Designing a minibinder against a TIGR02391 family protein

The target was a TIGR02391 family protein from an Acidobacteriota bacterium, possibly a single domain of it. Its site consisted of helices and adjoining loops, with both hydrophobic and charged side chains.

Target sequence: MIQINQKEQEKAYVHEQFTRNFKELQLLGQGLMKDHETGKLNAKKLEKSAKSINRCARTLKPILALGDLGEEQNFDKEIGTSVEFDSSIRKLGTLIWDFAHNPALKNSKVFDTKHAARAQSDLLTIIELSKLLGDRAKTYPGSSVTTQK

Starting binder, 93 residues: SEAEDEVLTEEDEADLDELEELIEELKELYRRYRRLKKAGPSAENKAEMKEIKKEFEEVLEEALPILRKNVDSGFFIAYKIQVLQVAHLMENQ

The two are predicted to dock like this:
Amino acid sequence: MIQINQKEQEKAYVHEQFTRNFKELQLLGQGLMKDHETGKLNAKKLEKSAKSINRCARTLKPILALGDLGEEQNFDKEIGTSVEFDSSIRKLGTLIWDFAHNPALKNSKVFDTKHAARAQSDLLTIIELSKLLGDRAKTYPGSSVTTQK
Amino acid sequence: SEAEDEVLTEEDEADLDELEELIEELKELYRRYRRLKKAGPSAENKAEMKEIKKEFEEVLEEALPILRKNVDSGFFIAYKIQVLQVAHLMENQ
């Protein structure tokens, strides 16, 4: 009886963690893009946002990803040795938006293996890119890009 | 409408437990397949890889009906993603 109750609590906890972090990740991505597009993003905000995004994505990884299956495939080399802040911030925001709106995650009736694979690939890239941005954030000069409209 | 709190039933728990077992079996079959592929071609390796892929497909056919039965439950989304992801990995071998 106690063991059955512990198993039910574990699955409910995992579901709660999935739901909470999936929503939080989307909100963090929206906030990052809003701050960037409106010129309100500075080094401290970027660092906080990138670290929060990284933490959320890393929490989702064991729930959704196959981390123990050798996921070395399809890493983007442009994340490697250099950071162009504005393009990397936009890429991170786009990845989070694509992940949050992935048909396999949003629609329980979608059984497309390609969408599921894309969700996991996007999540892994979010983890790596948010780590890079968080580590480099102190050198971010701020949102010096004026709105182009 | 706004089902803010889903309730995990005993039937749901049993289905999730079965999915967990099937997912671990799919992952192990995929890992074994990959190890043989990396070890290189031999008649024995190719024969074992064929049997692993056949067993993988059989386990997948056990998992998919459970997912389809529970398509309206949010508790099953993460498990669906894990099954479909490992299926994708095997398809691309």

All structures were computer models, and binding effects were predicted from their interfaces rather than measured.

At the outset, binder helix 1 presented acidic side chains to target Lys7 and Lys11 and reached target Leu69 farther along. Helix 2 lay against target Phe111, while helix 3 crossed the surface around target Leu64, Leu105 and Ala116. Every swap below was in the binder, and each mutant was built from and compared with the running best, initially the starting design.

1. The mutant with p.Leu16Tyr, p.Tyr30Phe and p.Tyr79Ala underperformed in silico and was dropped. Residues 16 and 30 of helix 1 still touched target Lys11 and Leu69, respectively. Ala79 gave up a marginal contact with Lys11, and binder Glu20 lost its salt bridge to that lysine, which may have been the greater cost.

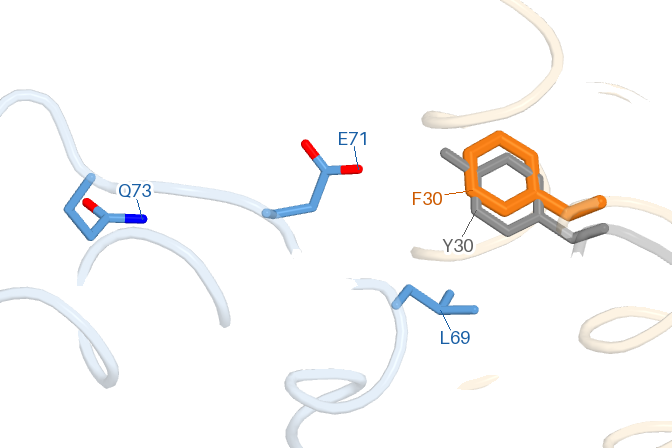
The p.Tyr30Phe swap near target Leu69, Glu71 and Gln73, with the old side chain gray, the new one orange and target residues blue. Throughout, dashed lines are the polar contacts of just the one model drawn; the text counts only contacts that most of the models share.

2. Predicted binding was reduced by p.Leu8Lys, p.Val71His and p.Gln82Gly, so none was kept. In its loop, His71 still hydrogen-bonded to target Ser108 but lacked valine's contact with target Phe111. Gly82 had no side chain to replace glutamine's bond to the target Ile63 backbone. Lys8 lost only fleeting contacts, making the other swaps likelier causes.

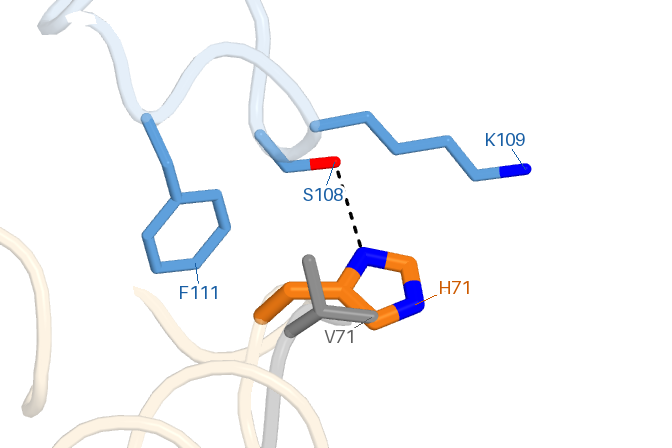
The p.Val71His swap beside target Ser108, Lys109 and Phe111.

3. Combining p.Leu16Phe, p.Ile81Val and p.Glu91Gln gave a mutant that came out behind in the prediction and was discarded. Ile81 of helix 3 had nestled among target Leu64, Ala104, Leu105 and Ala116. Valine, one carbon shorter, hardly reached them, suggesting an underfilled hydrophobic patch. Gln91 lost the hydrogen bond to target Thr113, while Phe16 stayed against target Lys11.

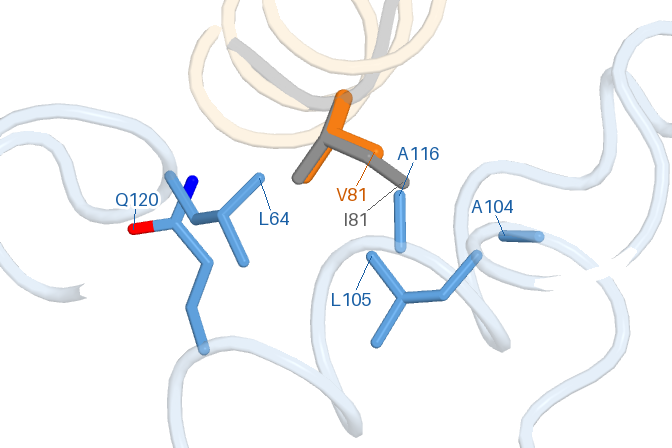
The p.Ile81Val swap among target Leu64, Ala104, Leu105 and Ala116.

4. With p.Glu6Thr, p.Ile81Ser and p.Leu84Val, predicted binding was greatly reduced, and the running best stood. The complex could not be modelled reliably, leaving the new contacts unknown. Ile81 and Leu84 had together covered target Leu64, Leu105, Phe111 and Ala116, so shrinking both plausibly undermined the interface. Glu6 had only grazed target His15.

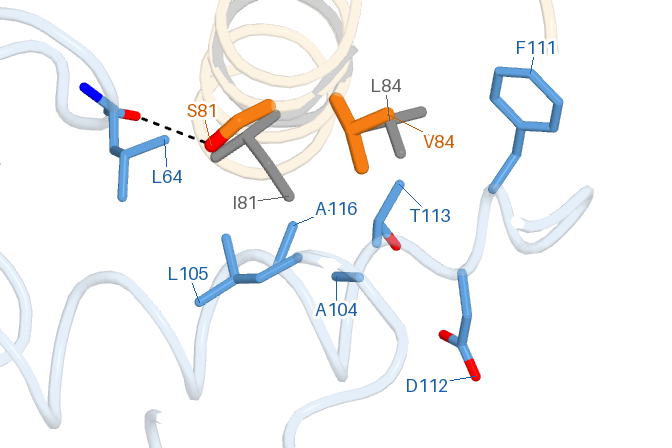
The p.Leu84Val and p.Ile81Ser swaps with target Leu64, Leu105, Phe111 and Ala116.

5. Next came p.Glu6Asp, p.Asp17Gln and p.Lys80Glu, which underperformed in silico and were set aside. Lys80 of helix 3 had hydrogen-bonded to the target backbone at Ala104, Asn107, Ser108 and Val110. Glutamate cannot donate to backbone carbonyls as lysine does, and it retained only the contact with target Phe111. Gln17 replaced salt bridges to target Lys7 and Lys11 with a hydrogen bond to Lys11, and Asp6 found no stable partner.

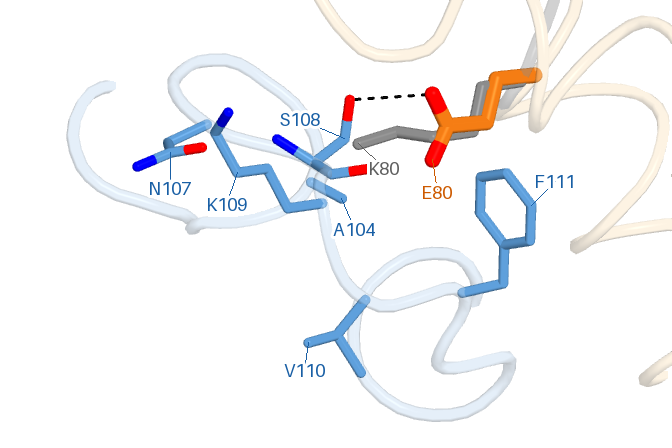
The p.Lys80Glu swap beside target Ala104, Asn107, Ser108, Val110 and Phe111.

6. The swaps p.Asp17Ala, p.Arg31Ala and p.Ala87Pro came out behind in the prediction and were not retained. The alanines removed helix 1 salt bridges, from Asp17 to the target lysines and from Arg31 to target Asp68. Pro87 remained at the fringe of target Thr113, though a proline so far into helix 3 may have distorted it.

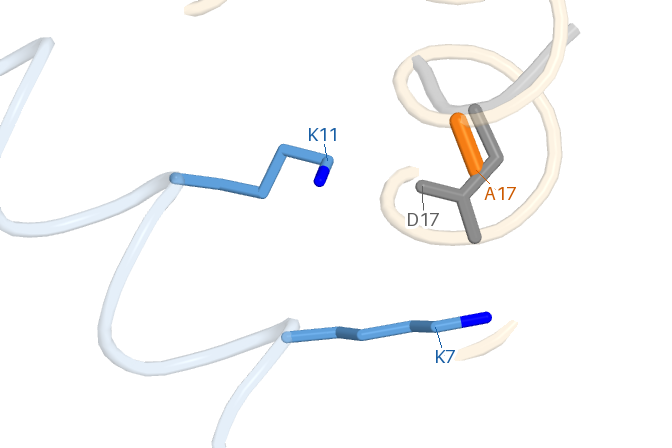
The p.Asp17Ala swap opposite target Lys7 and Lys11.

7. A mutant carrying p.Val71Ala, p.Lys80Leu and p.Gln85Val showed reduced predicted binding and was dropped. Leu80 touched target Phe111 but could not make lysine's backbone bonds, suggesting that hydrophobic contact alone was insufficient there. Ala71 largely withdrew from the target, and Val85 exchanged target Leu66 for Ala116. A new salt bridge from binder Asp72 to target Lys109 apparently did not compensate.

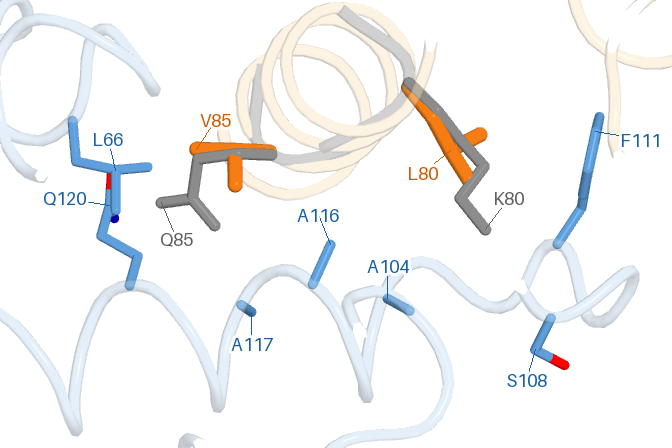
The p.Gln85Val and p.Lys80Leu swaps with target Leu66, Phe111, Ala116 and Gln120.

8. Together, p.Lys80Asn, p.Val86Tyr and p.His88Val underperformed by a wide margin in silico, leaving the running best in place. Asparagine can donate hydrogen bonds but was probably too short: it merely rested against target Ser108. Farther along helix 3, Val88 lost histidine's contact with target Lys114, and Tyr86 only brushed target Asp68 and Leu69. Binder Lys27 and Tyr30 also let go of Leu69.

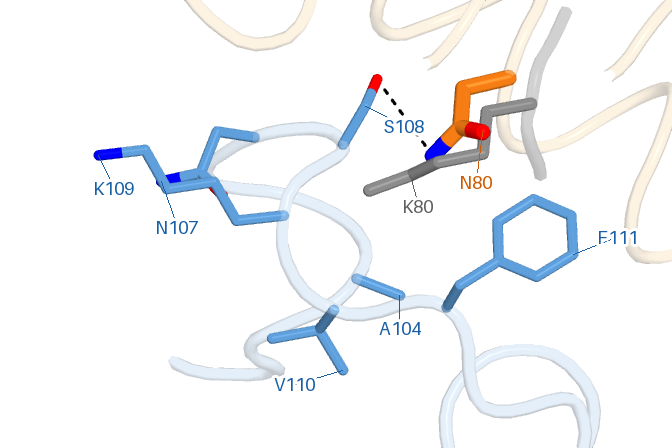
The p.Lys80Asn swap beside target Ala104, Asn107, Ser108, Val110 and Phe111.

9. Predicted binding was essentially unchanged by p.Glu13Gln and p.Ile77Leu, which were not adopted. Gln13 kept glutamate's contacts with target Glu8 and Lys11, adding one with Lys7 and a bond to the Glu8 backbone. Leu77 covered target Phe18 and Leu105 as isoleucine had. The charge at binder position 13 therefore seemed dispensable.

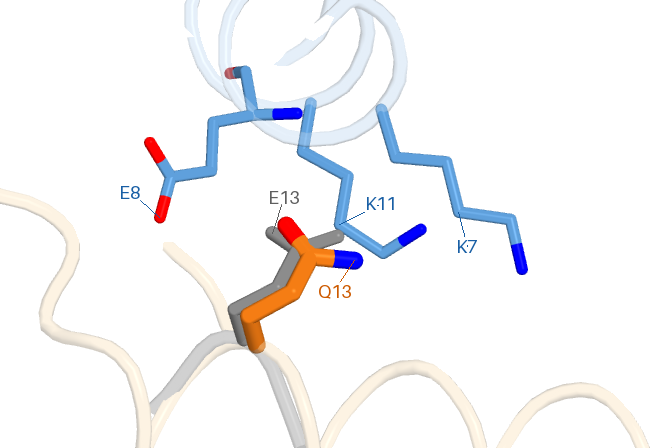
The p.Glu13Gln swap near target Lys7, Glu8 and Lys11.

10. The mutant with p.Gln82Asp, p.Leu84Ile and p.Glu91Gln came out far behind in the prediction and was discarded. No dependable binding arrangement emerged, so explanations remained tentative. Aspartate could not donate glutamine's bond to the target Ile63 backbone, and isoleucine, branched close to the main chain, may have fitted poorly beside target Phe111. Gln91 also removed a charge next to target Thr113.

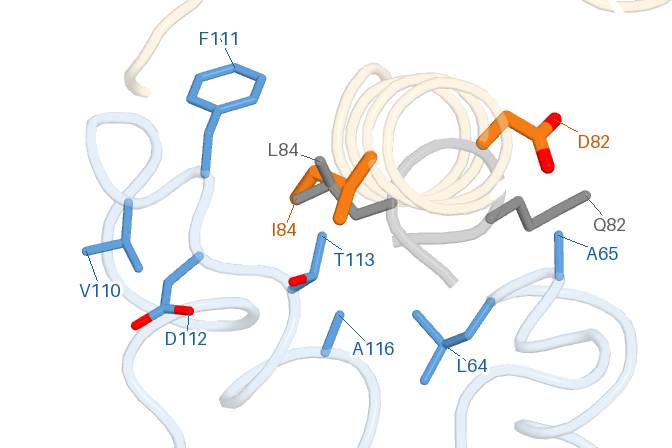
The p.Leu84Ile and p.Gln82Asp swaps with target Leu64, Ala65, Phe111, Thr113 and Ala116.

11. Introducing p.Lys27Tyr and p.Gly74Ala reduced predicted binding, and neither was kept. Tyr27 on helix 1 touched target Leu66 as well as Leu69. However, Ala74 lost the loop's backbone bond to target His15, and binder Glu91 lost its bond to target Thr113. The loop may have needed glycine's conformational freedom, though the pair did not isolate this.

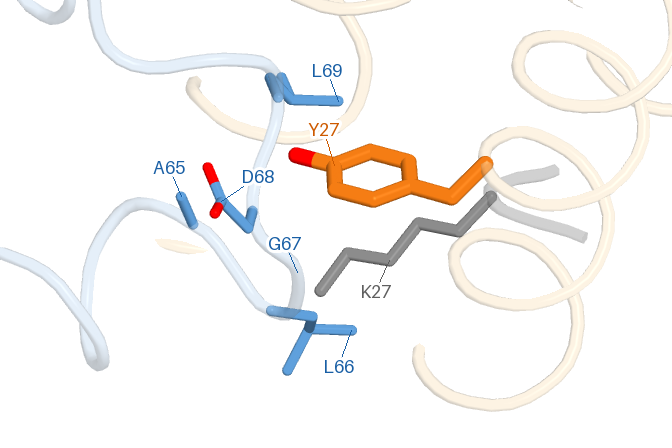
The p.Lys27Tyr swap near target Leu66, Asp68 and Leu69.

12. The pair p.Glu13Leu and p.Ala78Pro outperformed the running best in silico, and both were carried forward. Alanine had scarcely reached target Ile63 and Leu64, whereas Pro78 sat against both and against Phe18. Proline is often tolerated near a helix's start, and here its ring probably filled hydrophobic space. Leu13 kept the contacts with target Glu8 and Lys11 while removing a possible repulsion from Glu8. Either could have contributed, and the gain came despite binder Gly74 losing its bond to target His15.

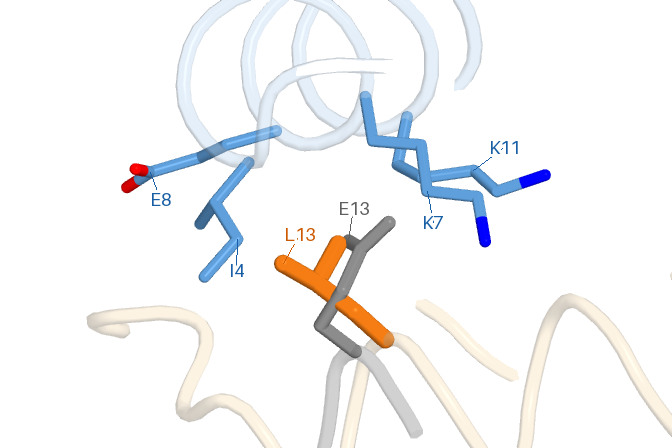
The p.Glu13Leu swap near target Ile4, Lys7, Glu8 and Lys11.

13. With p.Arg31Phe and p.Arg68Tyr, the mutant came out behind in the prediction and was dropped. Phe31 settled on target Leu69, which arginine only skimmed in the running best, and Tyr68 of helix 2 stayed on target Phe111. Yet binder Tyr30 and Leu64 lost their contacts with those respective residues, so the new rings may simply have displaced their neighbors.

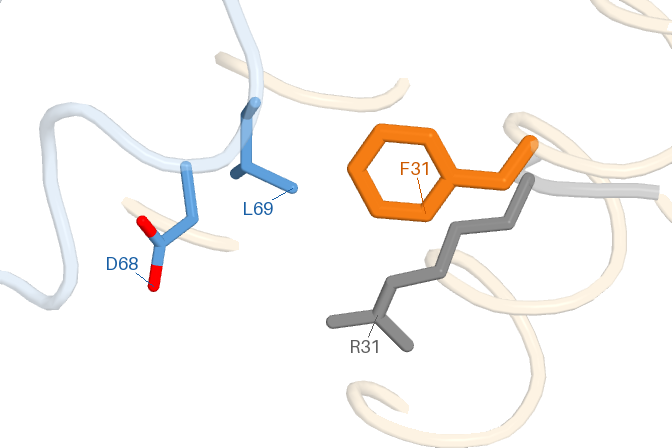
The p.Arg31Phe swap beside target Asp68 and Leu69.

14. Predicted binding was reduced with p.Ile81Tyr and p.Leu84His, so the running best stayed. Tyr81 exchanged target Ala104 for Ala116, while His84 kept target Phe111 but lost Thr113 and Ala116. Binder Lys80 shifted a backbone bond from target Ala104 to Pro103, suggesting that the rings disturbed the seating of helix 3.

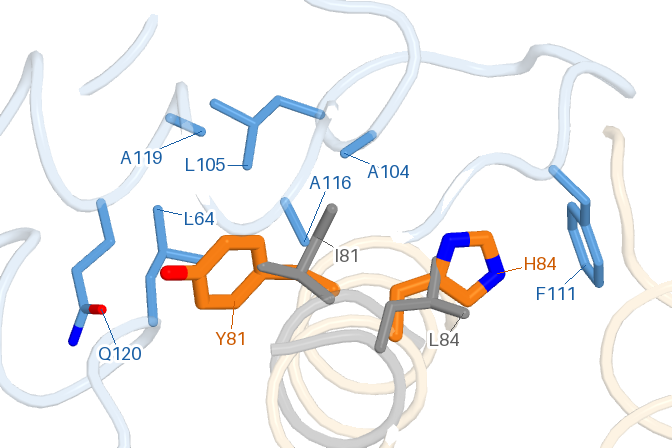
The p.Ile81Tyr and p.Leu84His swaps among target Leu64, Ala104, Leu105, Phe111 and Ala116.

15. The swaps p.Leu13Trp and p.Leu84Ser underperformed in silico and were set aside. Trp13 reached no new partners despite its bulk. Ser84 bonded to the target Asp112 backbone but left Thr113 and Ala116. The binder also shifted, taking its Leu67 and Arg68 off target Phe111, perhaps because serine filled too little space.

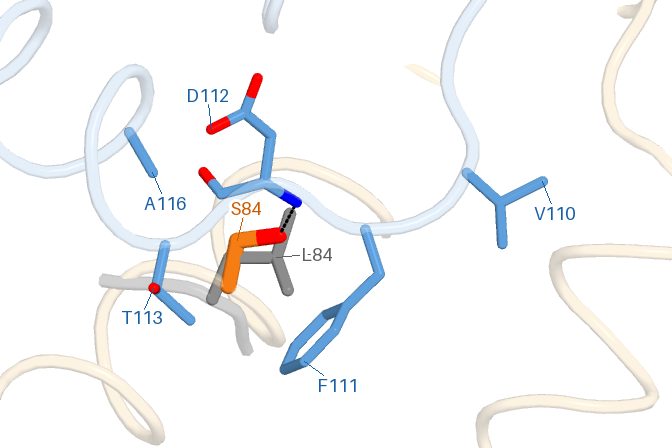
The p.Leu84Ser swap with target Phe111, Asp112, Thr113 and Ala116.

16. The mutant with p.Leu13Ile and p.Glu91Pro came out about level in the prediction and was not adopted. Ile13 kept target Glu8 and traded Lys11 for Lys7. Pro91, near the binder's end, abandoned the hydrogen bond to target Thr113, which suggested that this bond contributed little.

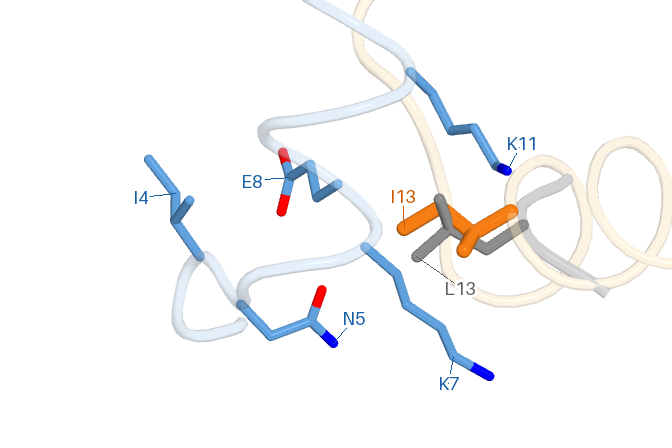
The p.Leu13Ile swap near target Lys7, Glu8 and Lys11.

17. Predicted binding was improved by p.Ala3Trp, p.Val71Pro and p.Gln82Lys, and all entered the running best. In the N-terminal loop, alanine had hardly met target His15. Trp3 bonded to it through the backbone and lay across target Phe18, Thr19 and Phe22, a surface suited to a broad aromatic ring. Binder Glu2 and Glu6 also engaged target Lys106 and His15, respectively. Pro71 rested on target Ser108, with binder Asp72 now supplying the hydrogen bond. Lys82 kept a bond to the target Pro62 backbone, lost those to Ile63 and Ala65, and lay along Ile63 and Leu66. The newly attached N-terminus was a plausible cause, but no swap was tested alone.

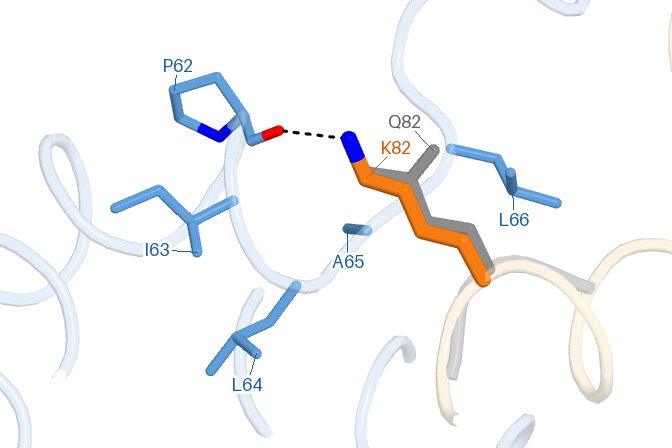
The p.Gln82Lys swap beside target Pro62, Ile63, Leu64, Ala65 and Leu66.

18. With p.Asp17Glu and p.Leu84Asn, predicted binding was about the same, and the running best was retained. Glu17 moved the salt bridge from target Lys11 to Lys7. Asn84 left target Thr113 and Ala116 but kept Phe111 and bonded to the backbone of Val110 and Asp112. Those bonds may have offset the lost packing, so position 84 did not appear strictly hydrophobic.

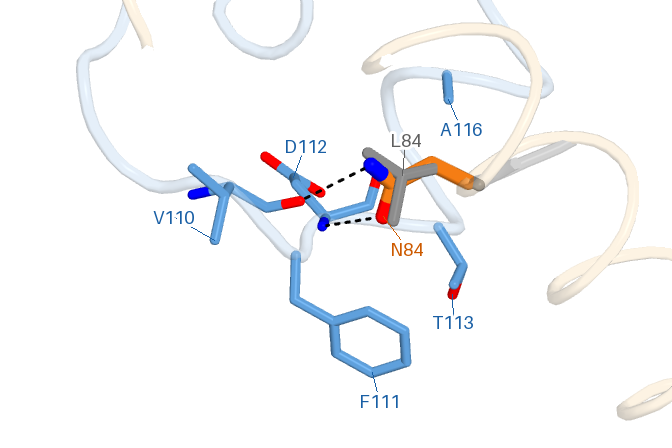
The p.Leu84Asn swap with target Val110, Phe111, Asp112, Thr113 and Ala116.

The overall best was mutant 17, carrying p.Ala3Trp, p.Glu13Leu, p.Val71Pro, p.Ala78Pro and p.Gln82Lys. It far outperformed the starting design in silico, and its interface was modelled with confidence.

Final sequence: SEWEDEVLTEEDLADLDELEELIEELKELYRRYRRLKKAGPSAENKAEMKEIKKEFEEVLEEALPILRKNPDSGFFIPYKIKVLQVAHLMENQ

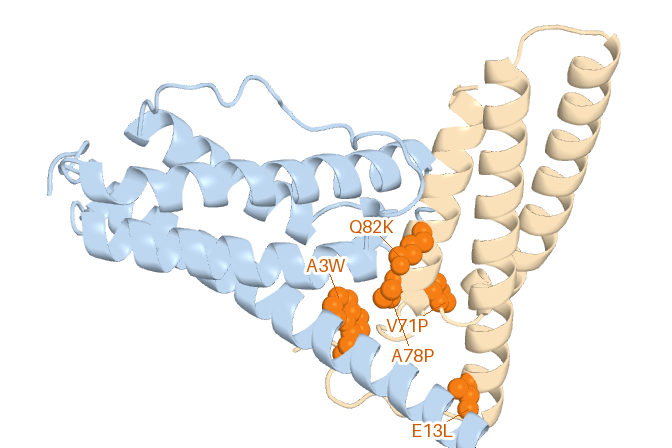
The final complex, with the target pale blue, the binder pale orange and side chains that differ from the start as orange spheres.

What this target wanted had to be inferred from grouped swaps. The predictions favored an interface centered on binder helix 3, with Lys80 as a long hydrogen-bond donor to the target backbone around Ala104, Asn107 and Val110. They favored medium-sized aliphatic side chains at binder positions 77 and 81 and proline at 78, covering target Phe18, Ile63, Leu64 and Leu105. Binder position 82 suited a long donor such as lysine or glutamine, and 84 suited leucine or possibly asparagine beside target Phe111.

Around that core, the predictions favored binder Trp3 over target Phe18 and Phe22, acidic residues at binder positions 17 and 20 facing the target lysines, and continued contact with target Leu69 and Phe111. Binder positions 13 and 91 looked tolerant. The swaps to avoid were those seen only in mutants with reduced predicted binding, notably replacing binder Lys80, shrinking or enlarging Ile81, neutralizing Asp17, and placing glycine or aspartate at 82 or valine, isoleucine, serine or histidine at 84.